A phenylalanine on one helix of MerR2, a protein from Bacillota, is the landmark of this binding site, surrounded by leucines, isoleucines and several glutamates. The binder is a nanobody, numbered sequentially along its chain rather than by an antibody scheme.

Target sequence, possibly a single domain of the protein: MEDLTIGQLAQQTGVSRKAIRLYEEKELILPSIKRTGGNYRVYNQEHVFCINGIKQLRSLGVSLEEMKDLIVIFEKNTVEIEPHLQHLLKDKLTKIDEQINELQKLRKHIESYLDSPKEAFNQMEGFKQ

Starting nanobody: EVQLVESGGGLVKPGGSLRLSCAASGFTISQHTMAWFRQAPGKEREFVSAIVFEGKEFYADSVKGRFTISRDNAKNSLYLQMNSLRAEDTAVYYCAASPFIWLWSNPENYGVWGQGTLVTVSS

Backbone model:
């Protein structure tokens, strides 16, 4: 069975029809979607594969805009897509490490307040009088 | 039940040709990234070629222009045509499948592997 409706695509991928339409609107669906003589969308098993690929990148924190950049590279038939994706993911790890560091700083500040409330309070407000 | 079975390996002289086949069962190859890897004695498994959605083909630099990957969705089979074979092509060749369409050169992204077929290039 080669042709799929949007409902069948949603069922096979576990992605809602609303999400599929959003991905299509953002031009993330490959190959290009065909229409029948009745002007409704026809999908196939390559679209199932594409949607599953989108889900995989989303699970790694790749935004829809970042996926658009990957699709542009992919459509140019360039071998540079793997290094580009690796760079993107390394950048995300760097940002994650920064967030961990900021949370560790916050944790230390709370600990200091609990251990010496008077000193921590004076540092936050300064002495007004 | 999910299985990949390679065949077509053998002994061939330098400059010769060989065609490898990989029969898939328990899943549909058109919904997967399909790839060939190889492993020479004492070396790590290395990327040879992949075919992804829309039929886009990727090759390791060492085999570009000499090897051609293809698939037959009706037979649920993957192929590797190897031409102008060299001694350094001697290895066990593995067929692999992944539902992930990105990072096809990384063997860690493949969950289904065949048992391999030996290719020996020797005069």
């Amino acid at each position: 069975m080669e042709d799929l409706t949007i409902g069948q695509l949603a069922q096979q991928t576990g992605v809602s029809r609303k999400a599929i339409r959003l991905y299509e609107e953002k031009e993330l669906i490959l190959p290009s979607i065909k229409r029948t003589g009745g002007n409704y969308r026809v999908y196939n098993q390559e679209h199932v594969f594409c949607i599953n690929g989108i889900k995989q990148l989303r699970s790694l924190g790749v935004s829809l805009e970042e996926m658009k950049d990957l699709i542009v590279i992919f459509e140019k038939n360039t071998v540079e897509i793997e290094p580009h994706l690796q760079h993107l993911l390394k950048d995300k790890l760097t940002k994650i490490d920064e967030q961990i560091n900021e949370l560790q700083k916050l944790r230390k500040h709370i600990e200091s307040y609990l251990d010496s409330p008077k000193e921590a309070f004076n540092q936050m407000e300064g002495f007004k009088q | 039940e999910v299985q990949l079975v390679e065949s077509g390996g053998g002994l061939v002289k330098p400059g010769g040709s060989l065609r490898l086949s990989c029969a898939a069962s328990g899943f549909t190859i058109s919904q997967h990234t399909m790839a060939w890897f190889r492993q020479a004695p004492g070396k790590e498994r290395e990327f040879v070629s992949a075919i992804v959605f829309e039929g886009k083909e990727f090759y390791a630099d060492s085999v570009k222009g000499r090897f051609t990957i293809s698939r037959d969705n009706a037979k649920n089979s993957l192929y590797l045509q190897m031409n102008s074979l060299r001694a350094e092509d001697t290895a066990v060749y593995y067929c692999a499948a992944s539902p992930f369409i990105w990072l096809w050169s990384n063997p860690e992204n493949y969950g289904v592997w065949g048992q391999g077929t030996l290719v020996t290039v020797s005069s």

All structures and binding effects described here are computed predictions, not laboratory measurements. The landmark, target Phe74, initially meets the nanobody's Val52, Phe53 and Lys56 in CDR2 and Trp102 in CDR3. Each variant is made from and compared with the incumbent, the best design so far.

## Variant 1: I101N

I101N, in CDR3, is predicted to weaken binding. Ile101 rests against target Phe49 and Gly53, whereas the asparagine variant has no reliable pose. A polar amide probably suits this nonpolar patch poorly. The starting design remains the incumbent.

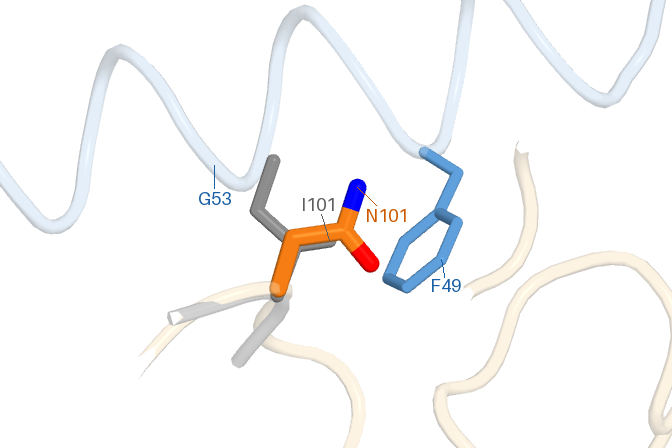
I101N overlaid on the earlier pose, with the old side chain gray, the new one orange, and target Phe49 and Gly53 blue. In every panel, a dashed line is a polar contact in that particular model; the text follows the consensus of the predictions, so the two can differ.

## Variant 2: F100S

With F100S in CDR3, predicted affinity is higher, and this variant becomes the incumbent. Phe100 lies against target Gln56, while serine only grazes target Phe49. Elsewhere, binder Phe58 gains contact with target Phe74 and framework Arg71 forms a salt bridge to target Glu46, although binder Trp104 lets go of target Glu82. Removing the ring may let the nanobody settle differently.

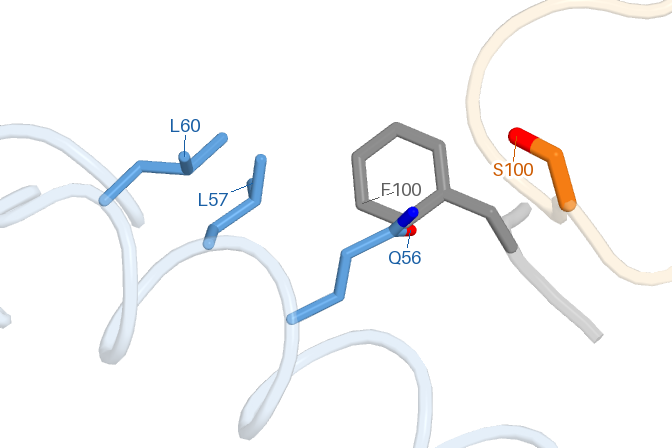
F100S with target Gln56, Leu57 and Leu60.

## Variant 3: H32A and E54F

Combining H32A in CDR1 with E54F in CDR2 ranks far lower, so neither is kept. In the incumbent, His32 brushes target Phe49, and Glu54 makes a backbone hydrogen bond to target Glu46 despite their like charges. The variant cannot be placed with confidence, and neither substitution can be blamed alone.

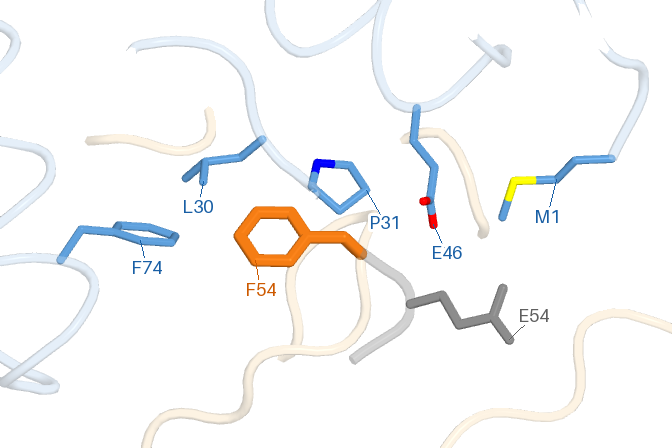
E54F with target Met1, Leu30, Pro31, Glu46 and Phe74.

## Variant 4: S100Q

S100Q leaves predicted affinity essentially unchanged, and serine stays. Glutamine skims target Phe49 as serine does, adding only a faint touch on target Gln56. Binder Trp104 regains its backbone hydrogen bond to target Glu82, without evident net benefit.

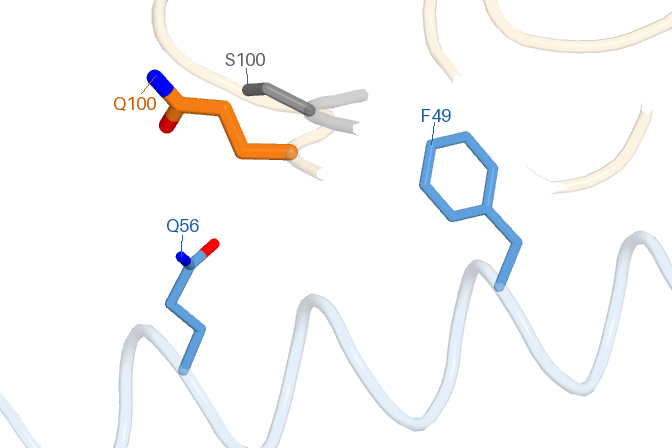
S100Q beside target Phe49 and Gln56.

## Variant 5: N109Y

The CDR3 substitution N109Y is predicted to strengthen binding and is carried forward. Asparagine hardly reaches target Glu82, and tyrosine makes only glancing contact with that residue and target Gln86. The benefit may be indirect, as binder Trp104 recovers its backbone hydrogen bond to Glu82, but the same recovery brings no gain with S100Q.

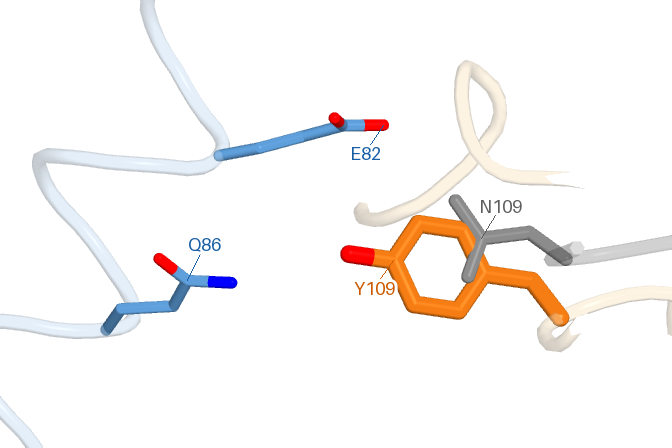
N109Y with target Glu82 and Gln86.

## Variant 6: P99D

P99D, in CDR3, ranks lower and is dropped. Both side chains sit at the fringe of target Phe49 and Gln56. Further along the loop, however, Trp104 and Ser105 lose their backbone hydrogen bonds to target Glu82, and Trp104 leaves target Ile81. Proline's restricted backbone may hold the loop in a useful shape.

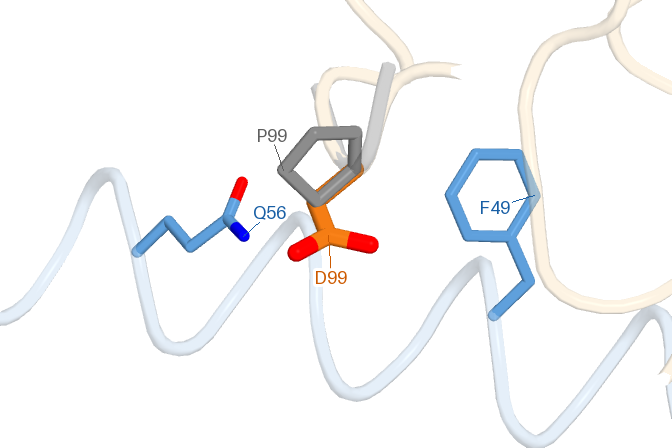
P99D near target Phe49 and Gln56.

## Variant 7: S100R

Predicted affinity is much lower with S100R, so Ser100 stays. The incumbent's serine lightly touches target Phe49 and Gln56, while arginine yields no dependable pose. Since glutamine is tolerated here, arginine's extra length or positive charge is a plausible cause.

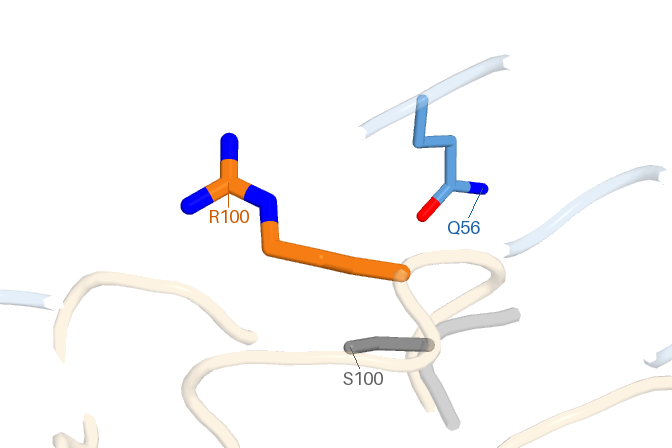
S100R beside target Gln56.

## Variant 8: F58Y

The F58Y variant, altered in CDR2, is predicted to bind worse and is set aside. Phe58 contacts target Phe74, Asn77 and Thr78, but tyrosine keeps only the latter two. The added hydroxyl may displace the ring, a cost apparently not repaid by a new hydrogen bond from binder Lys56 to the backbone of target Glu75.

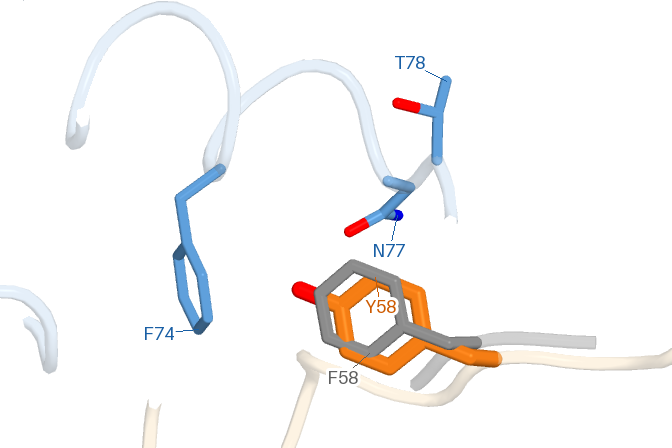
F58Y with target Phe74, Asn77 and Thr78.

## Variant 9: H32W

H32W, in CDR1, ranks lower, and the incumbent stands. Tryptophan, like histidine, only grazes target Phe49. Binder Tyr109 gains a hydrogen bond to target Glu82, but binder Phe58 leaves target Thr78, and binder Trp104 loses its contact with target Ile81 and its backbone bond to Glu82. The larger ring may disturb the fit from a distance.

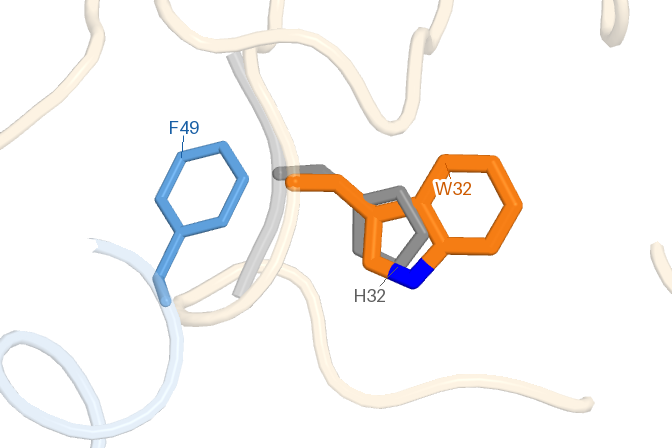
H32W beside target Phe49.

## Variant 10: F53L

F53L, in CDR2, is predicted to bind better and gives the new incumbent. Leucine keeps phenylalanine's contacts with target Leu30, Phe49, Cys50 and Phe74 while giving up Pro31 and Glu46. Binder Glu54 now lies against target Leu30 and Pro31, and binder Gln31 against target Val48. A smaller hydrophobic side chain seems to let these residues approach, outweighing a lost salt bridge at binder Lys56 and reduced packing by binder Phe58.

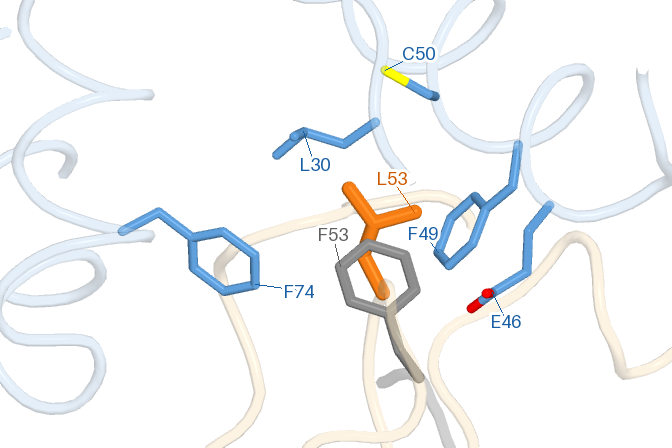
F53L, with the old binder overlaid on the new pose, among target Leu30, Glu46, Phe49, Cys50 and Phe74.

## Variant 11: L53H

L53H is predicted to weaken binding sharply, so leucine is retained. Histidine forms a hydrogen bond to the backbone of target Leu30 and still contacts Leu30 and Cys50, but it loses target Phe49 and Phe74. The polar bond appears to be poor compensation for that hydrophobic packing.

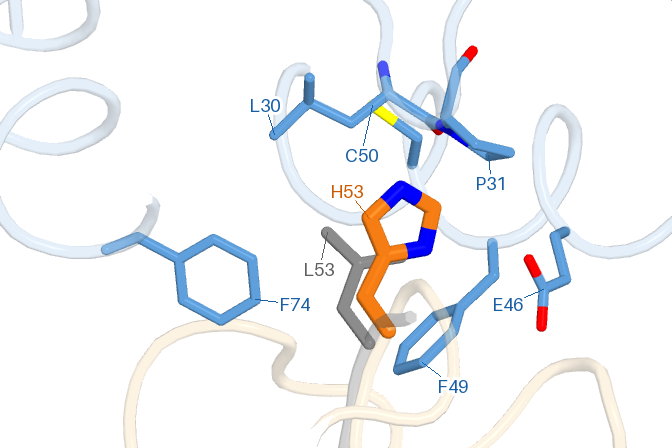
L53H with target Leu30, Pro31, Glu46, Phe49, Cys50 and Phe74.

## Variant 12: F58T and W102F

Together, F58T in CDR2 and W102F in CDR3 rank higher, and both enter the incumbent. Phe58 touches target Thr78 and Val79, whereas threonine has no lasting contact. Phe102 keeps tryptophan's contacts with target Leu57, Leu70, Phe74, Ile81 and Leu85, losing only Ile71.

Nearby, binder Lys56 regains its salt bridge to target Glu75, and binder Leu103 and Trp104 settle against target Glu82 and Phe74, respectively. Less bulk may permit a closer fit, but neither substitution can be credited separately.

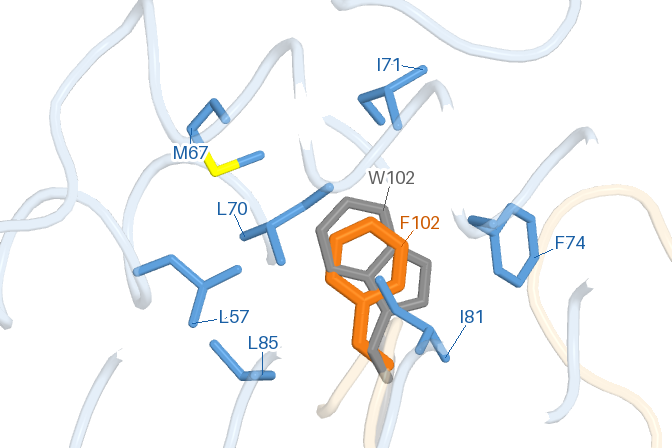
W102F among target Leu57, Met67, Leu70, Ile71, Phe74, Ile81 and Leu85.

## Variant 13: L103G

With L103G in CDR3, predicted affinity is far lower, and the variant is discarded. Leucine leans on target Glu82 and Leu85, while glycine offers only a backbone hydrogen bond to Glu82. CDR2 also loses contact with target Leu30, Pro31 and Cys50. Removing the side chain probably costs both buried surface and loop rigidity.

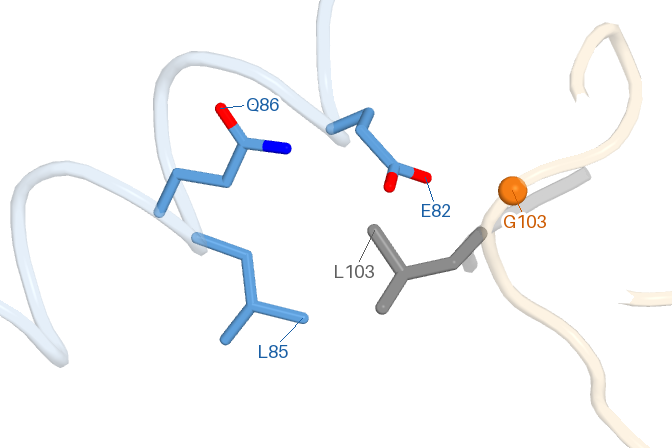
L103G with target Glu82, Leu85 and Gln86.

## Variant 14: Y109K

Y109K ranks far lower, leaving the incumbent in place. Tyr109 by now forms a hydrogen bond to target Gln86, but lysine finds no stable partner, even with target Glu82 nearby. Binder Glu54 also leaves target Leu30 and Pro31 and approaches the like-charged target Glu46, which may add to the penalty.

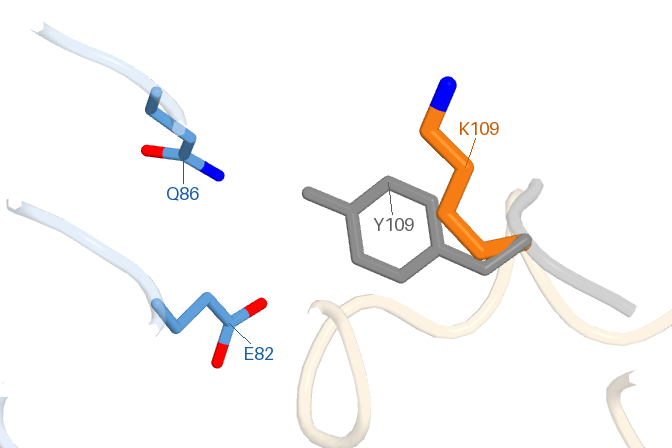
Y109K near target Glu82 and Gln86.

## Variant 15: L53Y and F102A

The variant carrying L53Y and F102A is predicted to bind much worse and is not kept. Leu53 and Phe102 each occupy a hydrophobic patch that includes target Phe74, and without them no trustworthy pose emerges. Alanine could leave a cavity and tyrosine could crowd its patch, but their effects cannot be separated.

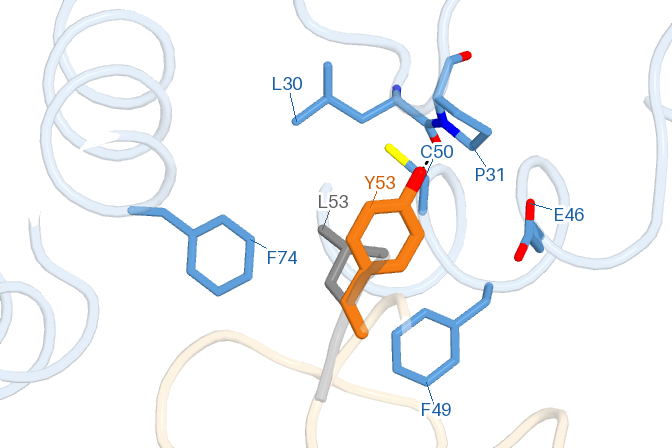
L53Y with target Leu30, Pro31, Glu46, Phe49, Cys50 and Phe74.

## Variant 16: H32W

On the present incumbent, H32W ranks about the same and is not adopted. Either side chain merely brushes target Phe49. The contrast with variant 9 suggests that a substitution's cost depends on the rest of the design.

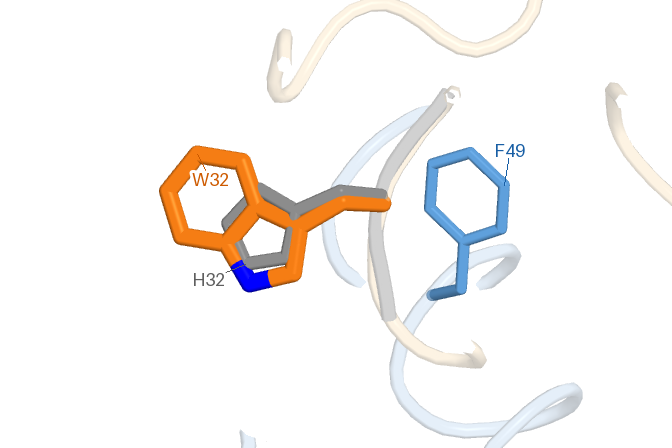
H32W next to target Phe49.

## What the predictions favor

The best design is variant 12, which carries F53L, F58T, F100S, W102F and N109Y. It ranks far higher than the start, and its interface is predicted with confidence.

Final nanobody: EVQLVESGGGLVKPGGSLRLSCAASGFTISQHTMAWFRQAPGKEREFVSAIVLEGKETYADSVKGRFTISRDNAKNSLYLQMNSLRAEDTAVYYCAASPSIFLWSNPEYYGVWGQGTLVTVSS

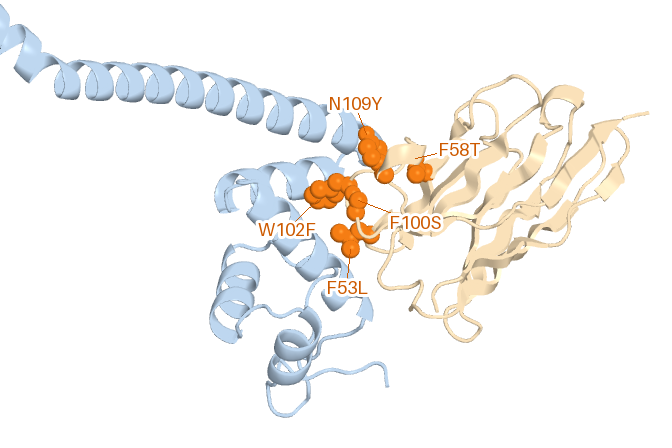
The whole final complex, with the target pale blue, the binder pale orange and side chains that differ from the start as orange spheres.

The predictions favor a hydrophobic core around target Phe74 and Phe49. In CDR2, leucine is the best residue tried at position 53, with Val52 beside it. In CDR3, Ile101 covers target Phe49 and Gly53, an aromatic ring at 102 fills the leucine-rich patch, and Leu103 and Trp104 extend the packing.

Polar contacts surround this core. Binder Trp104 and Ser105 form hydrogen bonds to target Glu82, binder Gln31 to target Gln45, and binder Tyr109 to target Gln86. Binder Lys56 and Arg71 supply positive charges for target Glu75 and Glu46. At the margin of CDR3, the predictions prefer proline at 99 and serine or glutamine at 100.

On the binder, they disfavor polar replacements in the core, such as His53 or Asn101, along with Gly103, Asp99, Tyr58, Lys109, and phenylalanine or arginine at 100. Predicted affinity seems to depend more on how well a nonpolar side chain fits than on how large it is.